Reading an antibody interface on a YdeI/OmpD-associated protein

The target is a bacterial protein of the YdeI/OmpD-associated family, or possibly one domain of it.

Target sequence: MVGSIVTVKANGRWDAAYESQKSATIPPDLAAALEQHEQAKQAFSQLDKTAQYAVFLPLLKATTAKSRTTQLQKAIAKLEAVR

The binder is an antibody Fv, starting from these chains: VH: QVQLQESGAELVRPGASVKLSCKASGYTNRYSSLNWVKQRPGQGLEWIGNIFPILKMINYNQKFKDKATLTVDKSSNTAYIQLSSPTSEDSAVYYCTRHSKDDHYWGQGTTLTVSA VL: DIQLTQSPALMSASPGEKVTMTCSASSSSFFYYWYQQKPRSSPKPWIYLTSDLQSGVPARFSGSGSGTSYSLTISSMEAEDAATYYCQQTYELLATFGGGTKLELK

Modelled complex:
């Protein structure tokens, strides 16, 4: 797991262009969900950084807890549908 | 040791659809993303679009949305770009690229010439 | 669309000289890459994720940047470094290239 901090700027764009490229931290709730979904975990670990960001970017952009939970479930489902 | 083998040079008439291919060999990662890049003679690089096959996602540069169709054949590990209604503006070298967890590969390029 | 402007479009450097070229983005992006291209050859991945060197890239190369401003630096120019360098950004799965900086040996 990468140990650096991802920061979201007030303008809604990710100010992760420098730090997250090298050391982006998987959102803790996604990391926890992946531990409970082995197929999704394996698929995620094989993605390049850009594809990994595509999986969790909707979580980072979510502004409510309900929205974030929905995006987490969608991320897991997408990864489990990988064949 | 991944090698990207692109199809050979093509000479086509205006309006005749053309399909270029890019086959990966050596090592294959089913989680790889694939990109296509255009370069006209003496010009810079233009990103056409990408495919993330395992995520079932395809994205296009808006400029090429009505020109290019990207597909992949998983069984042969081959990516394709189809160019509709080619004109002289489509004469260029077309590169495929393959990105995975730690690897980034470019093909040698396919020269497409659209005759008058 | 995020536009990338590379500066200068053309530059020359003598052997041993420090070289710096820039890539400016119209707005912040997530991932930045550099490619080296020599005549009649395909572009080669050179620097990924702003500052990580591809395997085989000489240690005299470095990349840096943040926000909308990125650079590629050669600490000491060598003849083999003469080439065109392209920056690329990726934001939410879409990518663009800069126009390139042609570096010539003086």
């Amino acid at each position: 797991m990468v140990g650096s901090i991802v920061t979201v700027k007030a303008n809604g764009r990710w100010d992760a262009a420098y730090e997250s490229q090298k050391s982006a931290t998987i959102p803790p709730d996604l990391a926890a969900a992946l531990e409970q979904h082995e197929q999704a975990k394996q698929a995620f670990s094989q993605l390049d950084k850009t594809a990994q960001y595509a999986v969790f970017l909707p979580l980072l952009k979510a502004t409510t807890a309900k929205s974030r939970t929905t995006q987490l479930q969608k991320a897991i489902a997408k990864l489990e549908a990988v064949r | 040791q991944v090698q990207l083998q692109e199809s050979g040079a093509e000479l086509v008439r205006p309006g005749a659809s053309v399909k270029l291919s890019c086959k990966a060999s050596g090592y294959t990662n089913r989680y790889s993303s694939l990109n296509w890049v255009k370069q006209r003679p003496g010009q810079g690089l233009e990103w056409i679009g990408n495919i993330f096959p395992i995520l079932k996602m395809i994205n296009y540069n808006q400029k090429f949305k009505d020109k290019a169709t990207l597909t992949v054949d998983k069984s042969s590990n081959t990516a394709y770009i189809q160019l509709s209604s080619p004109t002289s503006e489509d004469s260029a070298v077309y590169y495929c690229t393959r990105h995975s967890k730690d690897d980034h590969y470019w093909g040698q390029g396919t020269t497409l010439t659209v005759s008058a | 669309d995020i536009q990338l402007t590379q500066s200068p479009a053309l530059m020359s450097a003598s052997p041993g000289e420090k070289v710096t070229m820039t890539c400016s983005a119209s707005s912040s992006s997530f991932f930045y890459y550099w490619y080296q291209q020599k005549p009649r050859s395909s572009p080669k991945p050179w620097i990924y994720l702003t500052s990580d060197l591809q395997s085989g890239v000489p240690a005299r190369f470095s990349g840096s940047g943040s926000g909308t401003s990125y650079s590629l630096t050669i600490s000491s120019m060598e003849a083999e470094d003469a080439a065109t360098y392209y920056c690329q950004q990726t934001y939410e799965l879409l990518a663009t290239f800069g126009g390139g900086t042609k570096l010539e040996l003086k």

The site spans helical residues between target A43 and L79, plus loops around Q21, D48 and V82. Numbering is sequential along each chain. All structures and outcomes here come from models, and none has been checked by experiment. Each design is compared with the reference, the best design so far.

1. What does light-chain E92G do in CDR-L3? Result: it is predicted to be harmful. The glutamate packs on target L57 and forms a salt bridge with K61, whereas the glycine design has no reliable pose. Losing the side chain, or loosening the loop, may be responsible.

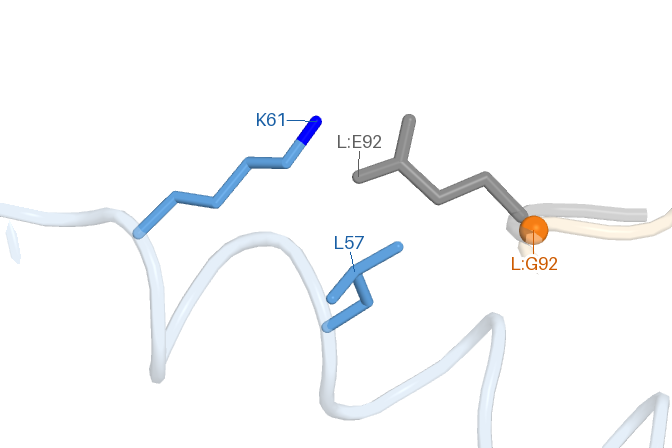
Light-chain E92G beside target L57 and K61, with the old side chain gray, the new one orange and target residues blue. These views use one predicted model apiece and draw its polar contacts as dashes; a bond that most other predictions lack is treated as absent in the text.

2. What about heavy-chain K101N with light-chain F30D? Result: the pair is predicted to be helpful and becomes the reference. In CDR-H3, the lysine only grazes the target, while the asparagine packs on target K49. In CDR-L1, the aspartate gives up phenylalanine's packing on target L57, but forms a salt bridge with R13, packs on S20 and Q21, and still hydrogen-bonds to the Q21 backbone. The pose shifts, and light-chain Y91 and E92 gain hydrogen bonds to target Y18. Either edit could drive the improvement.

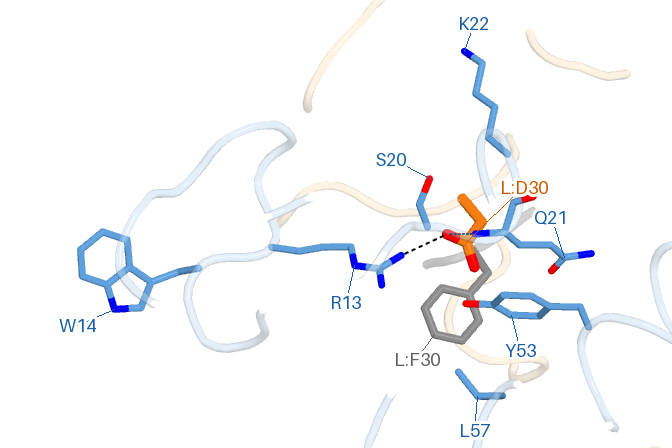
Light-chain F30D with target R13, S20, Q21 and L57 among the residues drawn.

3. How do heavy-chain F52R and light-chain S28Y fare? Result: together they are predicted to be very harmful. Heavy-chain F52, in CDR-H2, lies on target T50, A51 and A54, while light-chain S28 just brushes target N11. The variant has no dependable pose. Placing a charge against that largely nonpolar patch is a plausible cause, though the tyrosine may contribute.

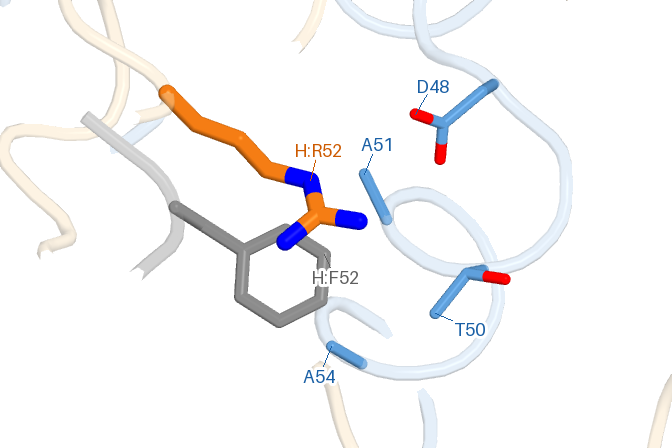
Heavy-chain F52R near target D48, T50, A51 and A54.

4. What happens with heavy-chain S33I and light-chain E92K? Result: the combination is predicted to be harmless, and the reference stays. The CDR-H1 serine has no steady contact, but isoleucine packs on target T50 and A51 in a shifted pose. The lysine keeps glutamate's packing on target L57 while losing its links to Y18 and K61. That salt bridge seems dispensable here, although one edit may offset the other.

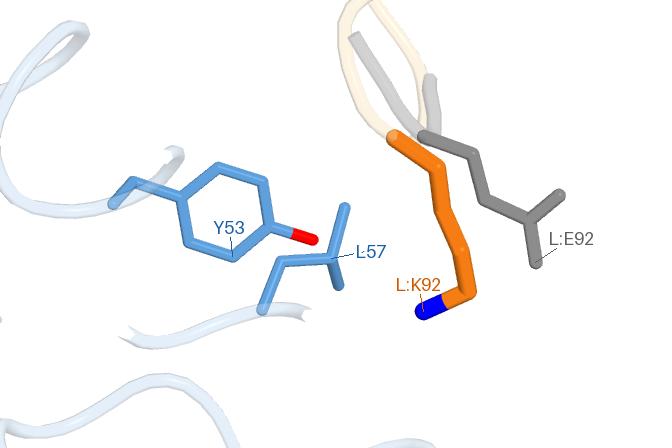
Light-chain E92K near target Y53 and L57, with the old binder laid onto the new pose.

5. What does heavy-chain Y31H do in CDR-H1? Result: the predicted effect is neutral, so it is not kept. Tyrosine hydrogen-bonds to target Q46 and packs on Q46 and L47. Histidine loses L47 but still packs on Q46 and bonds to its backbone, suggesting that a smaller polar ring can serve.

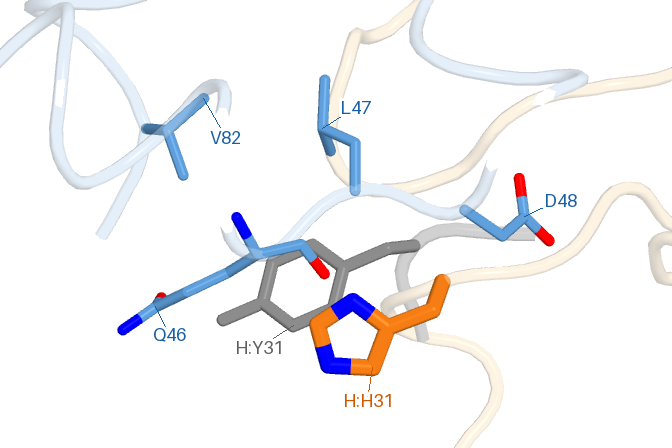
Heavy-chain Y31H with target Q46, L47, D48 and V82.

6. What follows from heavy-chain I54R and L55K in CDR-H2? Result: the pair is predicted to be severely harmful. The isoleucine rests on target V82, and the leucine on target L47, A51, V55 and K78. After the edits, the model finds no convincing pose. Two positive charges probably suit this greasy surface poorly, especially beside target K78.

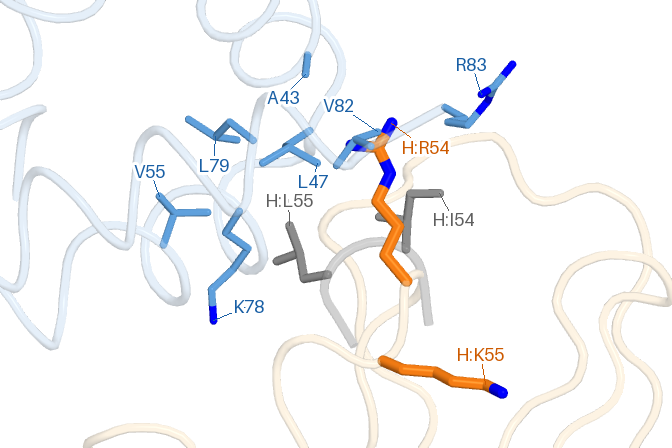
Heavy-chain I54R and L55K near target L47, V55, K78 and V82, with the variant laid onto the earlier pose.

7. How about heavy-chain M57L with light-chain S28L? Result: both together are predicted to be harmless, leaving the reference unchanged. The CDR-H2 methionine packs on target A54 and K78, while its replacement only skims A54. The light-chain leucine makes no steady contact, and heavy-chain R30 loses its hydrogen bond to the target R83 backbone. These contacts appear to matter little.

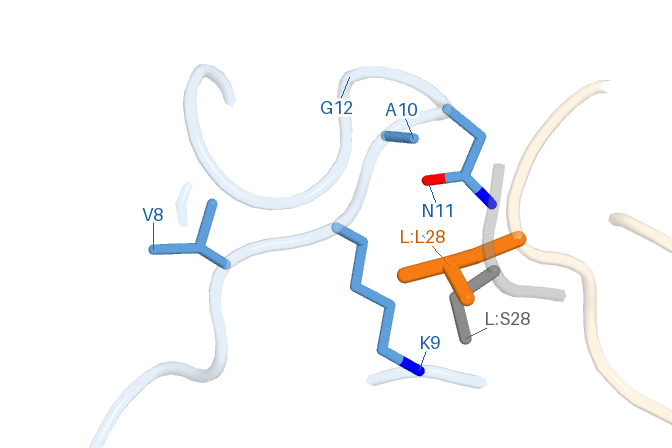
Light-chain S28L beside target residues V8 to G12.

8. What do heavy-chain M57Q and light-chain D30S do? Result: they are predicted to be neutral and are not carried forward. Glutamine only brushes target A54 and K78. Serine replaces aspartate's contacts with target R13, S20 and Q21 with a hydrogen bond to the Y18 backbone. The pose shifts, and light-chain Y91 and E92 lose their bonds to target Y18. This polar edge seems to accept more than one arrangement.

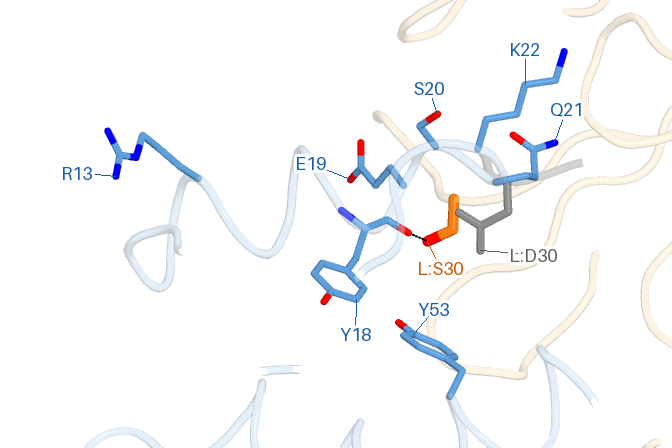
Light-chain D30S with target R13, Y18, S20 and Q21 among the residues drawn.

9. What comes of heavy-chain F52E and M57F? Result: this design is predicted to be harmful. The original residues cover target T50, A51, A54 and K78, and no trustworthy pose remains without them. As with arginine, a charge at heavy-chain position 52 may be the problem, but the bulkier residue at 57 cannot be ruled out.

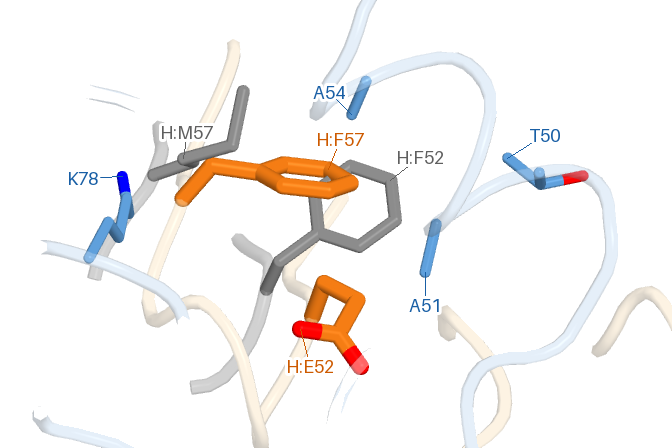
Heavy-chain F52E and M57F with target T50, A51, A54 and K78.

10. How do heavy-chain I54L and K56D fare in CDR-H2? Result: they are predicted to be helpful, giving a new reference. Leucine keeps isoleucine's contact with target V82 and also reaches L47. Neither residue at heavy-chain position 56 holds a steady contact here. Hydrogen bonds appear between the heavy-chain L55 backbone and target K78, and between heavy-chain N101 and target T50. Closer nonpolar fit or a more compatible charge could explain the gain.

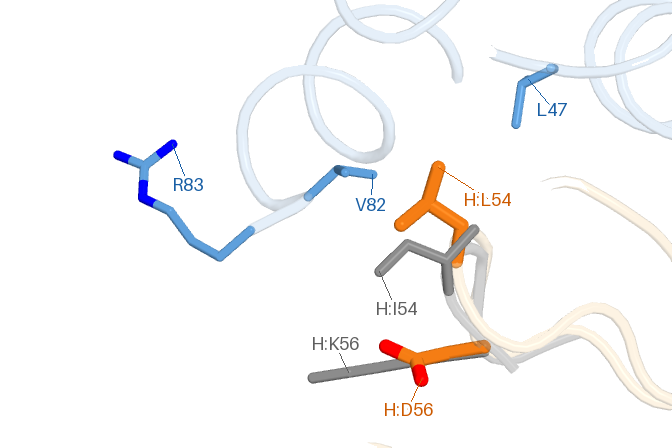
Heavy-chain I54L and K56D with target L47, V82 and R83.

11. What does light-chain Y91E do in CDR-L3? Result: the edit is predicted to be harmful. Tyrosine hydrogen-bonds to target Y18, while glutamate finds no steady partner, and heavy-chain L55 slips off target K78. Design 8 loses the same bond without penalty, so the missing ring or added charge may matter more.

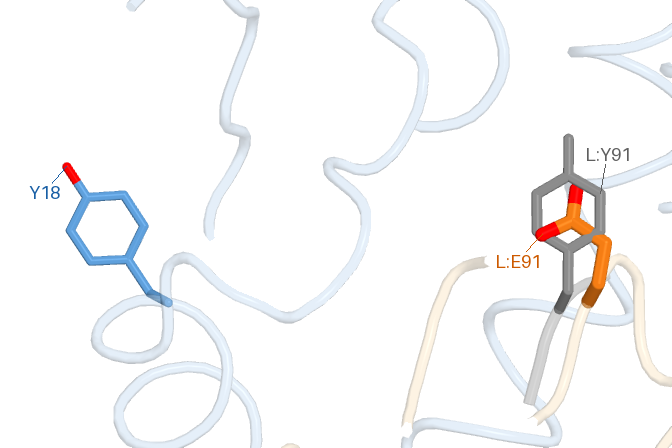
Light-chain Y91E beside target Y18.

12. What about heavy-chain F52M with light-chain Y91W? Result: the prediction is that the pair is harmful. Methionine retains target A51 and A54 but loses T50, and tryptophan trades the bond to target Y18 for packing on R13. The pose shifts, with heavy-chain S33 bonding to target D48 and heavy-chain N101 releasing target T50. Either replacement may fit less well.

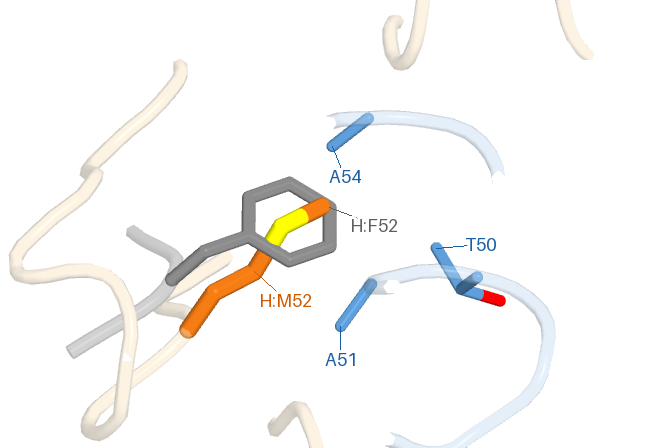
Heavy-chain F52M with target T50, A51 and A54.

13. What happens with heavy-chain N29F in CDR-H1? Result: it is predicted to be helpful and joins the reference. Neither side chain makes steady contact with the target. Elsewhere, heavy-chain L55 trades target K78 for A54, and heavy-chain S100 packs on target D48. The contacts offer no direct explanation, though phenylalanine might support the loop from within.

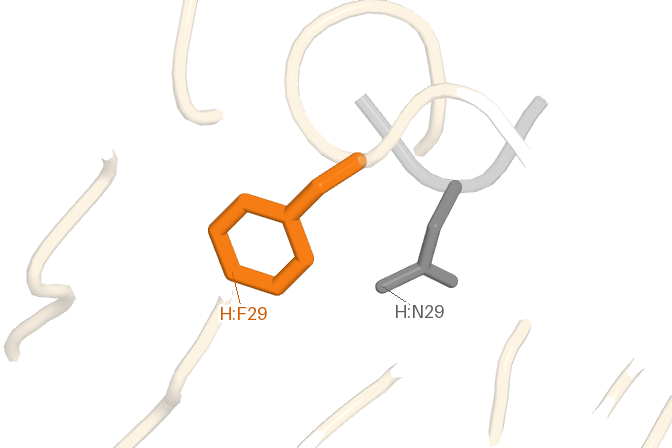
Heavy-chain N29F, with no target residue close enough to draw.

14. What do heavy-chain F52L and S100D do? Result: the pair is predicted to be harmless, and the reference holds. Leucine keeps only target A51 from phenylalanine's patch. In CDR-H3, serine packs on target D48, while aspartate adds hydrogen bonds to target T50 and the K49 and T50 backbone. It also puts a negative charge near target D48, so gains and costs may cancel.

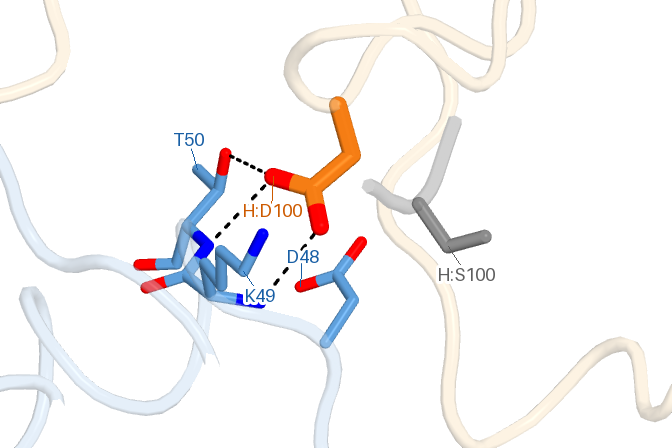
Heavy-chain S100D with target D48, K49 and T50.

15. How does heavy-chain S33I fare alone? Result: it is predicted to be helpful and is kept. Serine grazes target D48 and T50, and isoleucine only grazes T50 and A54. Heavy-chain Y31 gains packing on target A43, and heavy-chain L55 regains target K78. However, heavy-chain Y31 and S32 lose hydrogen bonds to target D48, and heavy-chain F52 loses target T50. The benefit may be indirect. Design 4 has a different background and a second edit, either of which could explain its neutral outcome.

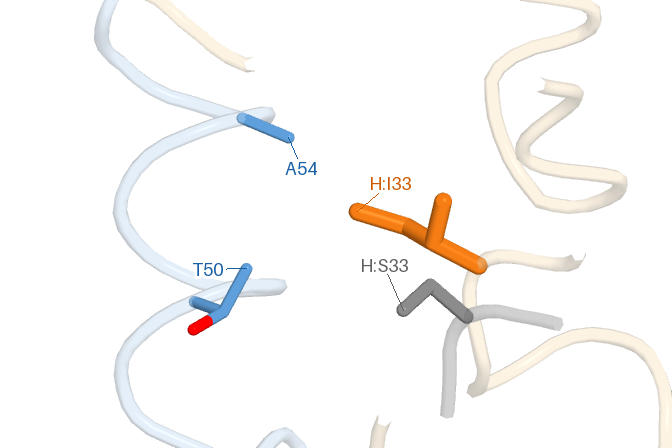
Heavy-chain S33I with target T50 and A54.

Design 15 is the best overall, predicted to be far better than the start, with a confidently modelled interface. It carries heavy-chain N29F, S33I, I54L, K56D and K101N, plus light-chain F30D.

Final sequences: VH: QVQLQESGAELVRPGASVKLSCKASGYTFRYSILNWVKQRPGQGLEWIGNIFPLLDMINYNQKFKDKATLTVDKSSNTAYIQLSSPTSEDSAVYYCTRHSNDDHYWGQGTTLTVSA VL: DIQLTQSPALMSASPGEKVTMTCSASSSSDFYYWYQQKPRSSPKPWIYLTSDLQSGVPARFSGSGSGTSYSLTISSMEAEDAATYYCQQTYELLATFGGGTKLELK

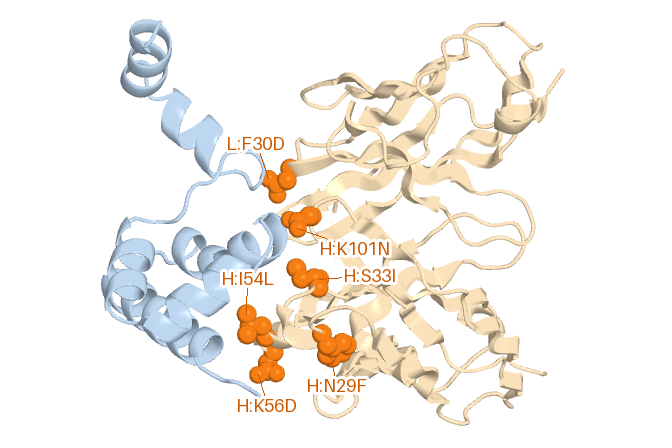
The whole final complex, with the target pale blue, the binder pale orange and side chains that differ from the start as orange spheres.

What does this target want? The predictions favor nonpolar cover over its helices: heavy-chain F52 on target A51 and A54, heavy-chain L54 on target L47 and L79, heavy-chain L55 on target A54, V55 and K78, and light-chain L93 on target Y53, A54 and L57. Rings sit at the edges, with heavy-chain Y31 (or histidine) on target Q46 and light-chain F31 on target Q21 and K22.

Acidic and small polar side chains suit the rim. In the final model, heavy-chain D56 pairs with target K78 and light-chain E92 with target K61, while light-chain D30 bonds to the target Q21 backbone and heavy-chain S100 to target D48. The predictions also favor heavy-chain F29 and I33, despite little direct contact, and tolerate some variation at heavy-chain position 57. They argue against light-chain G92, against replacing light-chain Y91 with glutamate and, on the evidence of paired edits, against charge at heavy-chain position 52 or positive charge at 54 and 55.